# Reading an Antibody Interface on a GNAT Acetyltransferase

Our target is an acetyltransferase (GNAT) family protein from Micromonospora, possibly just one domain of it. The site spans an arginine-rich helical stretch, neighbouring strands and loops, and a proline-rich tail.

Target sequence: MPQHAVEVLVEGRDVHFRVAHGTLTLRPTMAGHQFHDHLVDEGHRRQGRGGALVAAACRWADGNRAVLLCTRPTEEALRLLRRHRFFEDRGIWWRYPAPPDPSSSPGLPPPF

The binder is an antibody Fv with a heavy chain (HC) and a light chain (LC), each numbered sequentially. Residues without a chain label belong to the target.

Starting design: VH: DVQLQESGPSLVKPSQTLSLTCSVTGDSITSDEWSWIRKFPGNRLEYMGYVDDDDETEYNPSLKSRISITRDTSKNQYYLDLNSVTTEDTATYYCANLNRHYWGQGTLVTVSA VL: DIVLTQSPATLSVTPGNSVSLSCRASQSVGYYLHWYQQKSHESPRLLIKAIFRLSSGIPSRFSGSGSGTDFTLSINSVETEDFGMYFCQQQYNELYTFGGGTKLEIK

Predicted starting complex, target first:
Amino acid sequence: MPQHAVEVLVEGRDVHFRVAHGTLTLRPTMAGHQFHDHLVDEGHRRQGRGGALVAAACRWADGNRAVLLCTRPTEEALRLLRRHRFFEDRGIWWRYPAPPDPSSSPGLPPPF
Amino acid sequence: DVQLQESGPSLVKPSQTLSLTCSVTGDSITSDEWSWIRKFPGNRLEYMGYVDDDDETEYNPSLKSRISITRDTSKNQYYLDLNSVTTEDTATYYCANLNRHYWGQGTLVTVSA
Amino acid sequence: DIVLTQSPATLSVTPGNSVSLSCRASQSVGYYLHWYQQKSHESPRLLIKAIFRLSSGIPSRFSGSGSGTDFTLSINSVETEDFGMYFCQQQYNELYTFGGGTKLEIK
Repeated sequence: MPQHAVEVLVEGRDVHFRVAHGTLTLRPTMAGHQFHDHLVDEGHRRQGRGGALVAAACRWADGNRAVLLCTRPTEEALRLLRRHRFFEDRGIWWRYPAPPDPSSSPGLPPPF
Repeated sequence: DVQLQESGPSLVKPSQTLSLTCSVTGDSITSDEWSWIRKFPGNRLEYMGYVDDDDETEYNPSLKSRISITRDTSKNQYYLDLNSVTTEDTATYYCANLNRHYWGQGTLVTVSA
Repeated sequence: DIVLTQSPATLSVTPGNSVSLSCRASQSVGYYLHWYQQKSHESPRLLIKAIFRLSSGIPSRFSGSGSGTDFTLSINSVETEDFGMYFCQQQYNELYTFGGGTKLEIK
């Protein structure tokens, strides 16, 4: 039985990830796709919804060769981000997409 | 302002356990990965392992039978225990957080009879 | 283990000249390849994160390039403070590893 099925919806340039009682929005910027909203309804936290949303966003980013970034994560969010290869640079948490399997990675875009 | 500081003995006899402490100030160790790295004479760096925010560990396979990395969040410290040392364990030991780019100053540990 | 092979082991250069240091990974590490400098009696200093990202406070004569398994650290117009050891380090899904280092020394 799946714990949290994640729906992916593109509205304009934003990418939305939704589960029952939770949502995550990525908004494109010049630097990459930024976490814009990450909401799990009060009373439904700590049931794996945040983890499912972050994992889905990371899978989407890998498939789309997208850079992710997050500003000002909470300590709880940081625990999730760390498990997905986010690193901190100058107050921003960055994630680069995984290399394509099994080929070599193409050249990287310059960091913004 | 975040600082990592290694402490422990500078001399350990063969077959004993090398025990080091990393004291962290300016940030909390309750999240992220906290690592130990060592530098041998001859300038080779070796990643030893980490402990994370669930107290899960990942160790270099070459050390797996002898290494333990633990933490005490109430003291904001994490620890290295390396059992059954030999003279080949003589190195400068660093604590580090590689995701946030923090390094301690390093502490030289000599293993000598 | 992901093995990082650095070449050359030693590089002698006259200040003012430019150099390139090589790091080759035994398998793809994506973007998760970092460069450190270490001078005598100092902790490693992050120069470049994620192949390209120049760390805060690092002079612009340092740059990184590469992809997949082949990476290069370039120093344009080497200065006397640049002599020392240089390490690449991978931080991908495997146990993190360091390259064997390149010693940059005065010619």

All structures and binding effects here come from computation rather than laboratory measurement. Each mutant is built on, and compared with, the best design so far: the baseline.

## 1. LC arginine 53 to asparagine

Might this mutant be expected to bind more poorly?

Prediction: Yes, far more poorly.

In CDR-L2, LC Arg53 lies against Phe87, Trp94 and Tyr96, hydrogen-bonds to Tyr96 and forms a salt bridge with Asp89. With asparagine, no reliable complex emerges. The short, neutral side chain probably cannot serve both the aromatic rings and the acid.

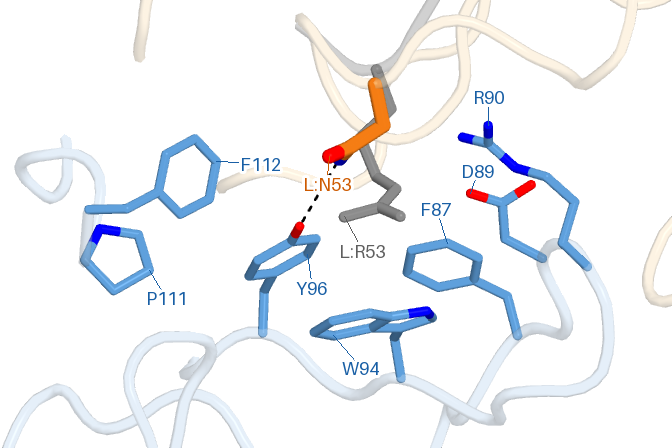
LC arginine 53 (gray) to asparagine (orange), with target residues in blue, including Phe87, Asp89, Trp94 and Tyr96. The close-ups each come from a single predicted structure, whose polar contacts are dashed; only those that persist from model to model count as bonds in the text.

## 2. HC glutamate 33 to tryptophan

Which binds more tightly, this mutant or the baseline?

Prediction: The mutant, which becomes the baseline.

HC Glu33, in CDR-H1, contacts Arg82 and pairs with its charge. Tryptophan gives up that salt bridge but rests against both Arg82 and Arg83. A broad, electron-rich ring suits arginine, which plausibly repays the loss.

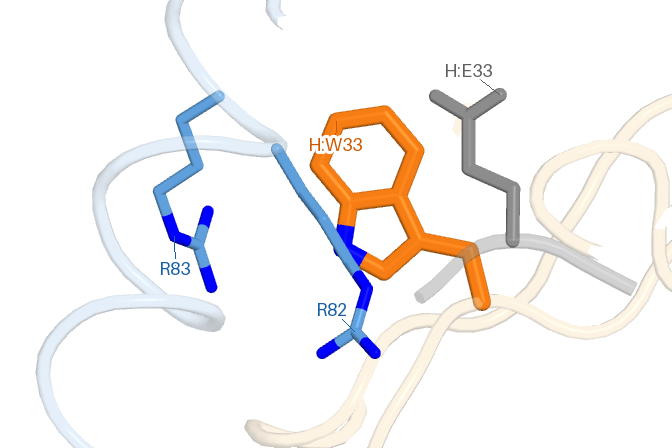
HC glutamate 33 to tryptophan, with Arg82 and Arg83.

## 3. HC tryptophan 33 to glutamate, HC arginine 100 to tyrosine, LC phenylalanine 52 to glycine

Can you tell me whether this mutant binds more tightly or more loosely?

Prediction: Far more loosely.

No dependable pose remains. The swaps remove the ring on Arg82 and Arg83 and the contact of LC Phe52 with Pro109. That may outweigh any relief from moving HC Arg100's positive charge away from Arg82, but we cannot apportion the blame.

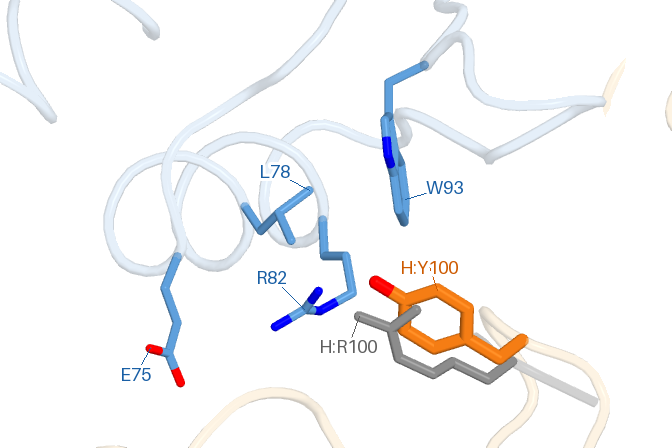
HC arginine 100 to tyrosine, with Glu75, Leu78, Arg82 and Trp93.

## 4. HC tryptophan 33 to tyrosine

Suppose we are considering ordering this mutant: does it bind better or worse?

Prediction: Much worse.

Tyrosine keeps Arg82 but loses Arg83, and LC Tyr31 slips off Leu108. It may fall between two options, lacking both tryptophan's breadth and glutamate's charge.

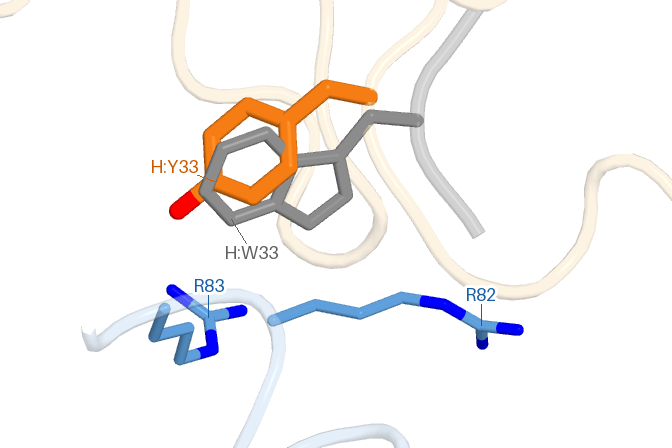
HC tryptophan 33 to tyrosine, with Arg82 and Arg83.

## 5. LC glutamine 91 to arginine

Should we expect poorer binding here?

Prediction: No, it should bind better, and the swap is carried forward.

Neither side chain at this CDR-L3 position holds a lasting target contact, and HC Asp53 even loses its salt bridge to Arg83. The contacts do not explain the gain.

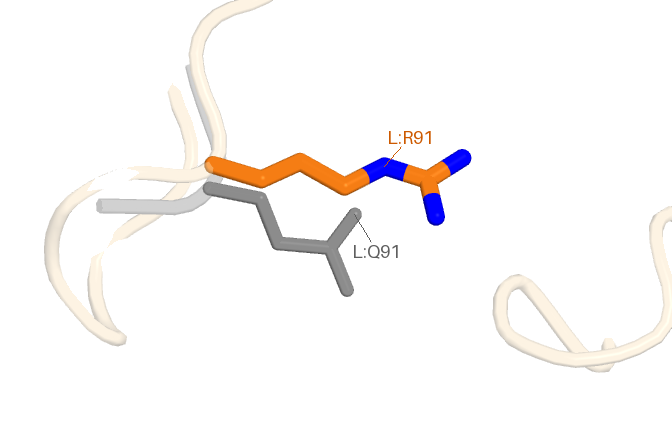
LC glutamine 91 to arginine, with no target residue near enough to show.

## 6. HC leucine 98 to tyrosine

Set this mutant beside the baseline: which binds more tightly?

Prediction: Neither; they look equivalent, so the baseline stays.

This CDR-H3 position has no stable target contact either way. Arg82 exchanges HC Asp32 for HC Ser31 and HC Asn99, while HC Asp53 regains Arg83. These shifts apparently balance.

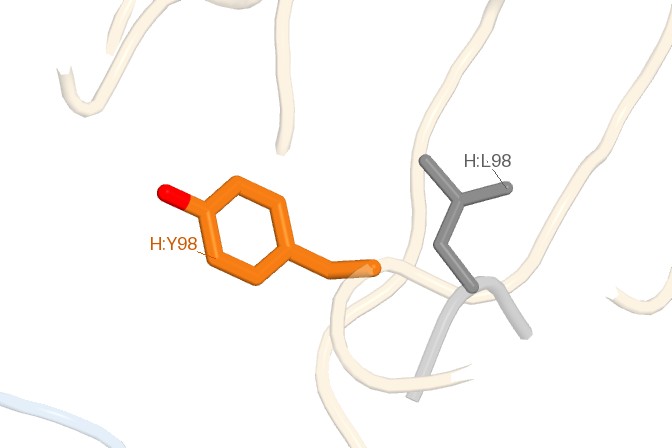
HC leucine 98 to tyrosine, with no target residue in range.

## 7. HC leucine 98 to tyrosine, LC isoleucine 51 to alanine, LC serine 55 to glutamate

Would you say this mutant binds more tightly or more loosely?

Prediction: More tightly; all three swaps enter the baseline.

HC 98 and LC 51 make no persistent target contact. LC Ser55 grazes Arg90, whereas glutamate sits near Asp89, a seemingly unfavorable pairing. Elsewhere, HC Asp53 gains salt bridges to Arg82 and Arg83, and Arg82 gains a backbone hydrogen bond from HC Ser31 while losing HC Asp32 and the repulsive HC Arg100.

Since HC Tyr98 alone changes little, the LC swaps probably contribute, though neither is isolated.

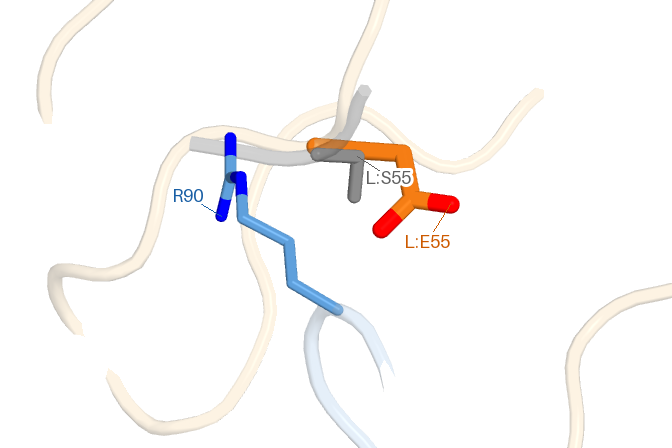
LC serine 55 to glutamate, with Arg90.

## 8. HC isoleucine 29 to valine

If we order this mutant, do we get better or worse binding?

Prediction: About the same; the baseline stands.

Neither residue at this CDR-H1 position engages the target steadily. HC Asp53 loses its salt bridge to Arg82, at no evident cost.

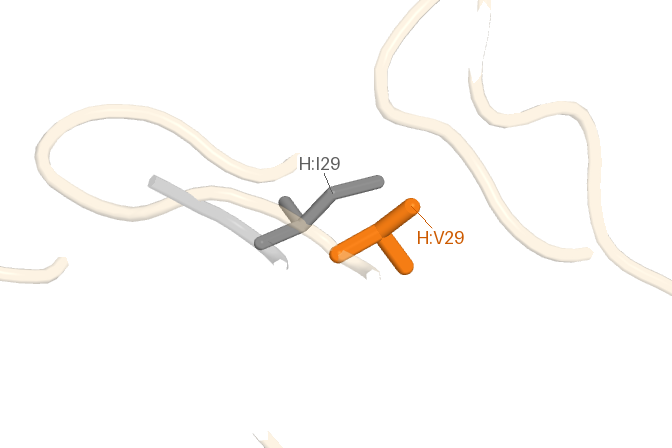
HC isoleucine 29 to valine, with no target residue close by.

## 9. LC glutamate 94 to leucine

Might this swap weaken binding?

Prediction: No, binding should be similar, and the swap is set aside.

In CDR-L3, glutamate only brushes Arg83, and leucine brushes Arg82 and Arg83, so the charge probably contributes little. The HC Asn99 contact with Arg82 and the LC Lys49 salt bridge to Asp89 also lapse.

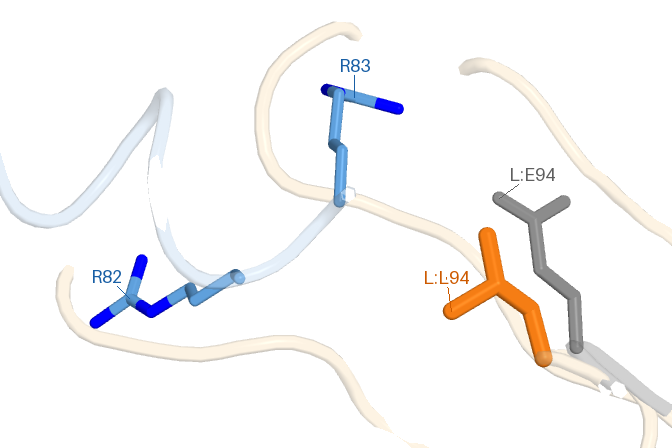
LC glutamate 94 to leucine, with Arg82 and Arg83.

## 10. HC asparagine 99 to phenylalanine, LC tyrosine 31 to phenylalanine, LC lysine 49 to arginine

Between this mutant and the baseline, which holds the target more tightly?

Prediction: The baseline, by a wide margin.

Without its hydroxyl, LC 31 keeps Tyr96 but loses the hydrogen bond to Leu108's backbone and its packing on Pro109 and Pro110. Framework LC Arg49 retains Glu88 and Asp89 but leaves Phe87. HC 99 still meets Arg82, while HC Trp33 no longer does. Releasing the tail is a plausible cause, but the swaps are not tested separately.

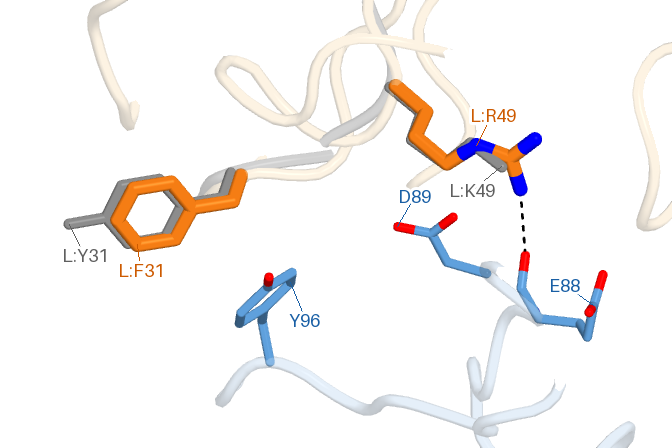
LC tyrosine 31 to phenylalanine and LC lysine 49 to arginine, the old binder overlaid on the new pose, with Glu88, Asp89 and Tyr96.

## 11. HC glutamate 56 to aspartate

What would you say: tighter or looser?

Prediction: Neither; we keep the baseline.

The swap shortens a CDR-H2 side chain and preserves its charge. Neither acid has a regular partner on the target, so little seems at stake.

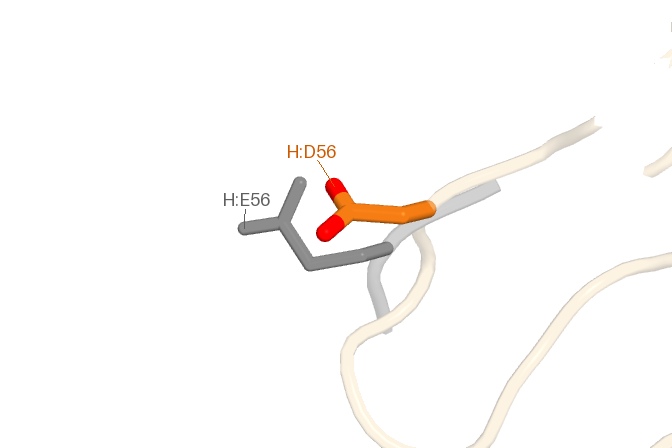
HC glutamate 56 to aspartate, with no target residue within view.

## 12. HC aspartate 55 to glycine, LC asparagine 93 to glutamate, LC glutamate 94 to leucine

Before ordering, should we expect better or worse binding?

Prediction: Much the same, so nothing is adopted.

HC 55 and LC 93 lack sustained contacts before and after, and LC Leu94 again skims Arg82 and Arg83. HC Asp53 loses its salt bridge to Arg79 and LC Lys49 its bridge to Asp89, suggesting some slack in these pairings.

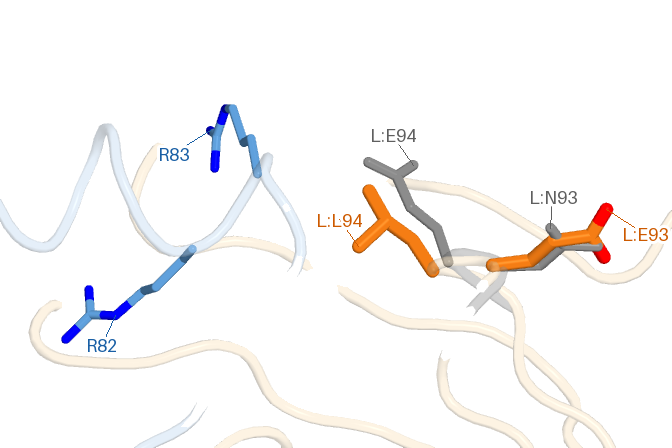
LC glutamate 94 to leucine and LC asparagine 93 to glutamate, with Arg82 and Arg83.

## 13. HC aspartate 55 to glycine

Could this swap by itself be expected to weaken binding?

Prediction: No, binding should be comparable; the baseline remains.

Neither residue forms a durable target contact, so this CDR-H2 acid appears dispensable. HC Asp32 regains a salt bridge to Arg82 without clear benefit.

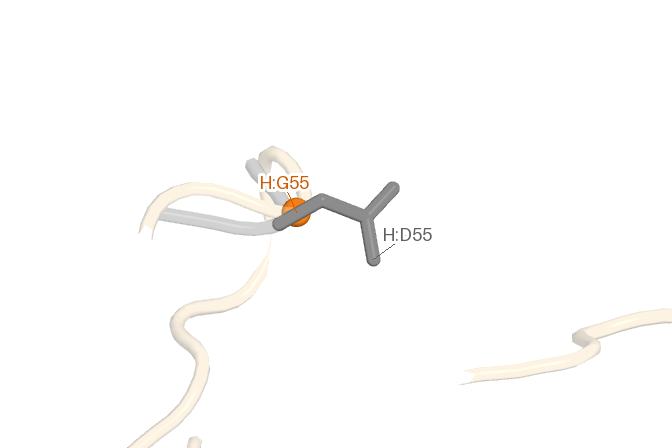
HC aspartate 55 to glycine, with no target residue near enough to draw.

## 14. HC serine 31 to valine, HC aspartate 52 to tryptophan, LC serine 56 to histidine

Which has the tighter grip, mutant or baseline?

Prediction: The baseline, by far.

HC Val31 loses the backbone hydrogen bond to Arg82, merely skirting it and Glu75. HC Trp52 replaces a salt bridge to Arg83 with packing, while LC 56 stays at the fringe of Arg90. HC Asp53 and HC Asn99 lose Arg82, and HC Asp54 loses Arg83. Disruption of this charged network probably matters, though no single swap can be blamed.

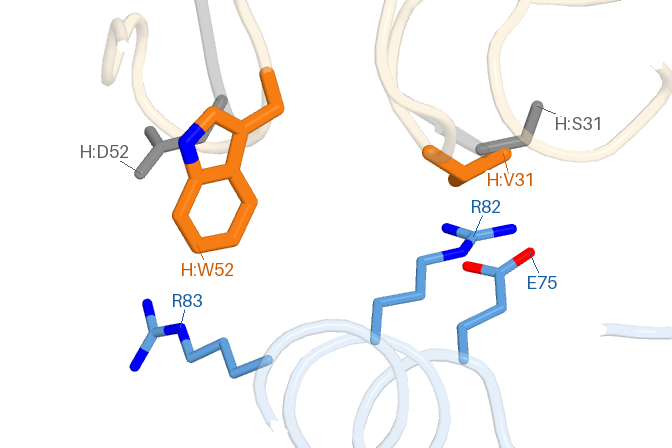
HC aspartate 52 to tryptophan and HC serine 31 to valine, with Glu75, Arg82 and Arg83.

## 15. LC glycine 30 to proline

Could you say whether this mutant binds more tightly or more loosely?

Prediction: About equally well; the baseline is unchanged.

In CDR-L1, glycine hardly reaches Pro99, whereas proline packs against it. LC Ser28 trades Pro99 for a backbone hydrogen bond with Pro102, and LC Tyr31 gains Pro106 and Gly107. However, LC Lys49 leaves Phe87 and LC Ala50 leaves Tyr96, so gains and losses seem to cancel.

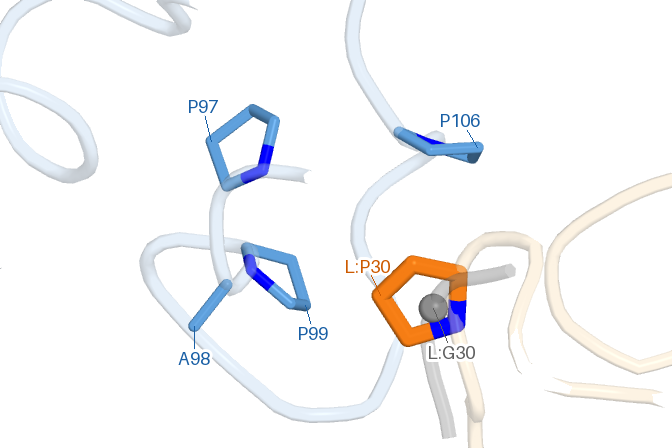
LC glycine 30 to proline, with Pro97, Ala98, Pro99 and Pro106.

## What does this target want?

The best design is mutant 7, carrying HC Trp33 and Tyr98 with LC Ala51, Glu55 and Arg91. It is predicted to bind far better than the start, with a confidently modelled interface.

Final design: VH: DVQLQESGPSLVKPSQTLSLTCSVTGDSITSDWWSWIRKFPGNRLEYMGYVDDDDETEYNPSLKSRISITRDTSKNQYYLDLNSVTTEDTATYYCANYNRHYWGQGTLVTVSA VL: DIVLTQSPATLSVTPGNSVSLSCRASQSVGYYLHWYQQKSHESPRLLIKAAFRLESGIPSRFSGSGSGTDFTLSINSVETEDFGMYFCQQRYNELYTFGGGTKLEIK

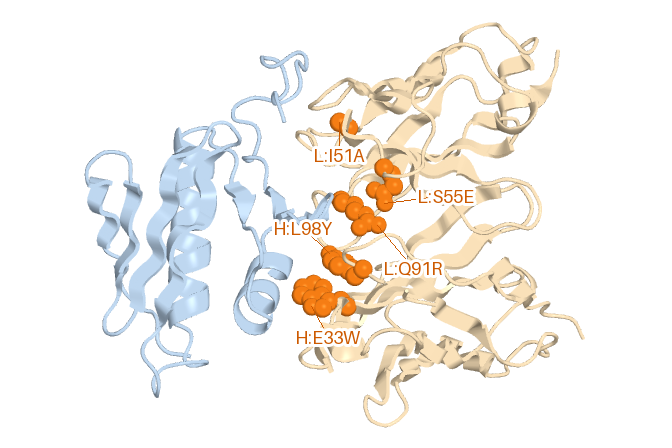
The final complex, with the target pale blue, the binder pale orange and side chains changed from the start as orange spheres.

Against Arg79, Arg82 and Arg83, the predictions favor tryptophan at HC 33 alongside aspartates at HC 52, 53 and 54. At Asp89 and its aromatic neighbours, they favor a long, positive arginine at LC 53, supported by LC Lys49. The best model also sets LC Tyr31, Tyr32, Phe52 and Tyr92 against the surface running from Arg85 through Tyr96 to the tail, although these are never varied alone.

The predictions argue against asparagine at LC 53 and tyrosine at HC 33. More tentatively, they discourage removing the LC Tyr31 hydroxyl, the LC Phe52 ring or the HC Asp52 charge. Swaps with little direct contact mostly leave predicted binding unchanged, but LC Arg91 shows that they can still deserve a test.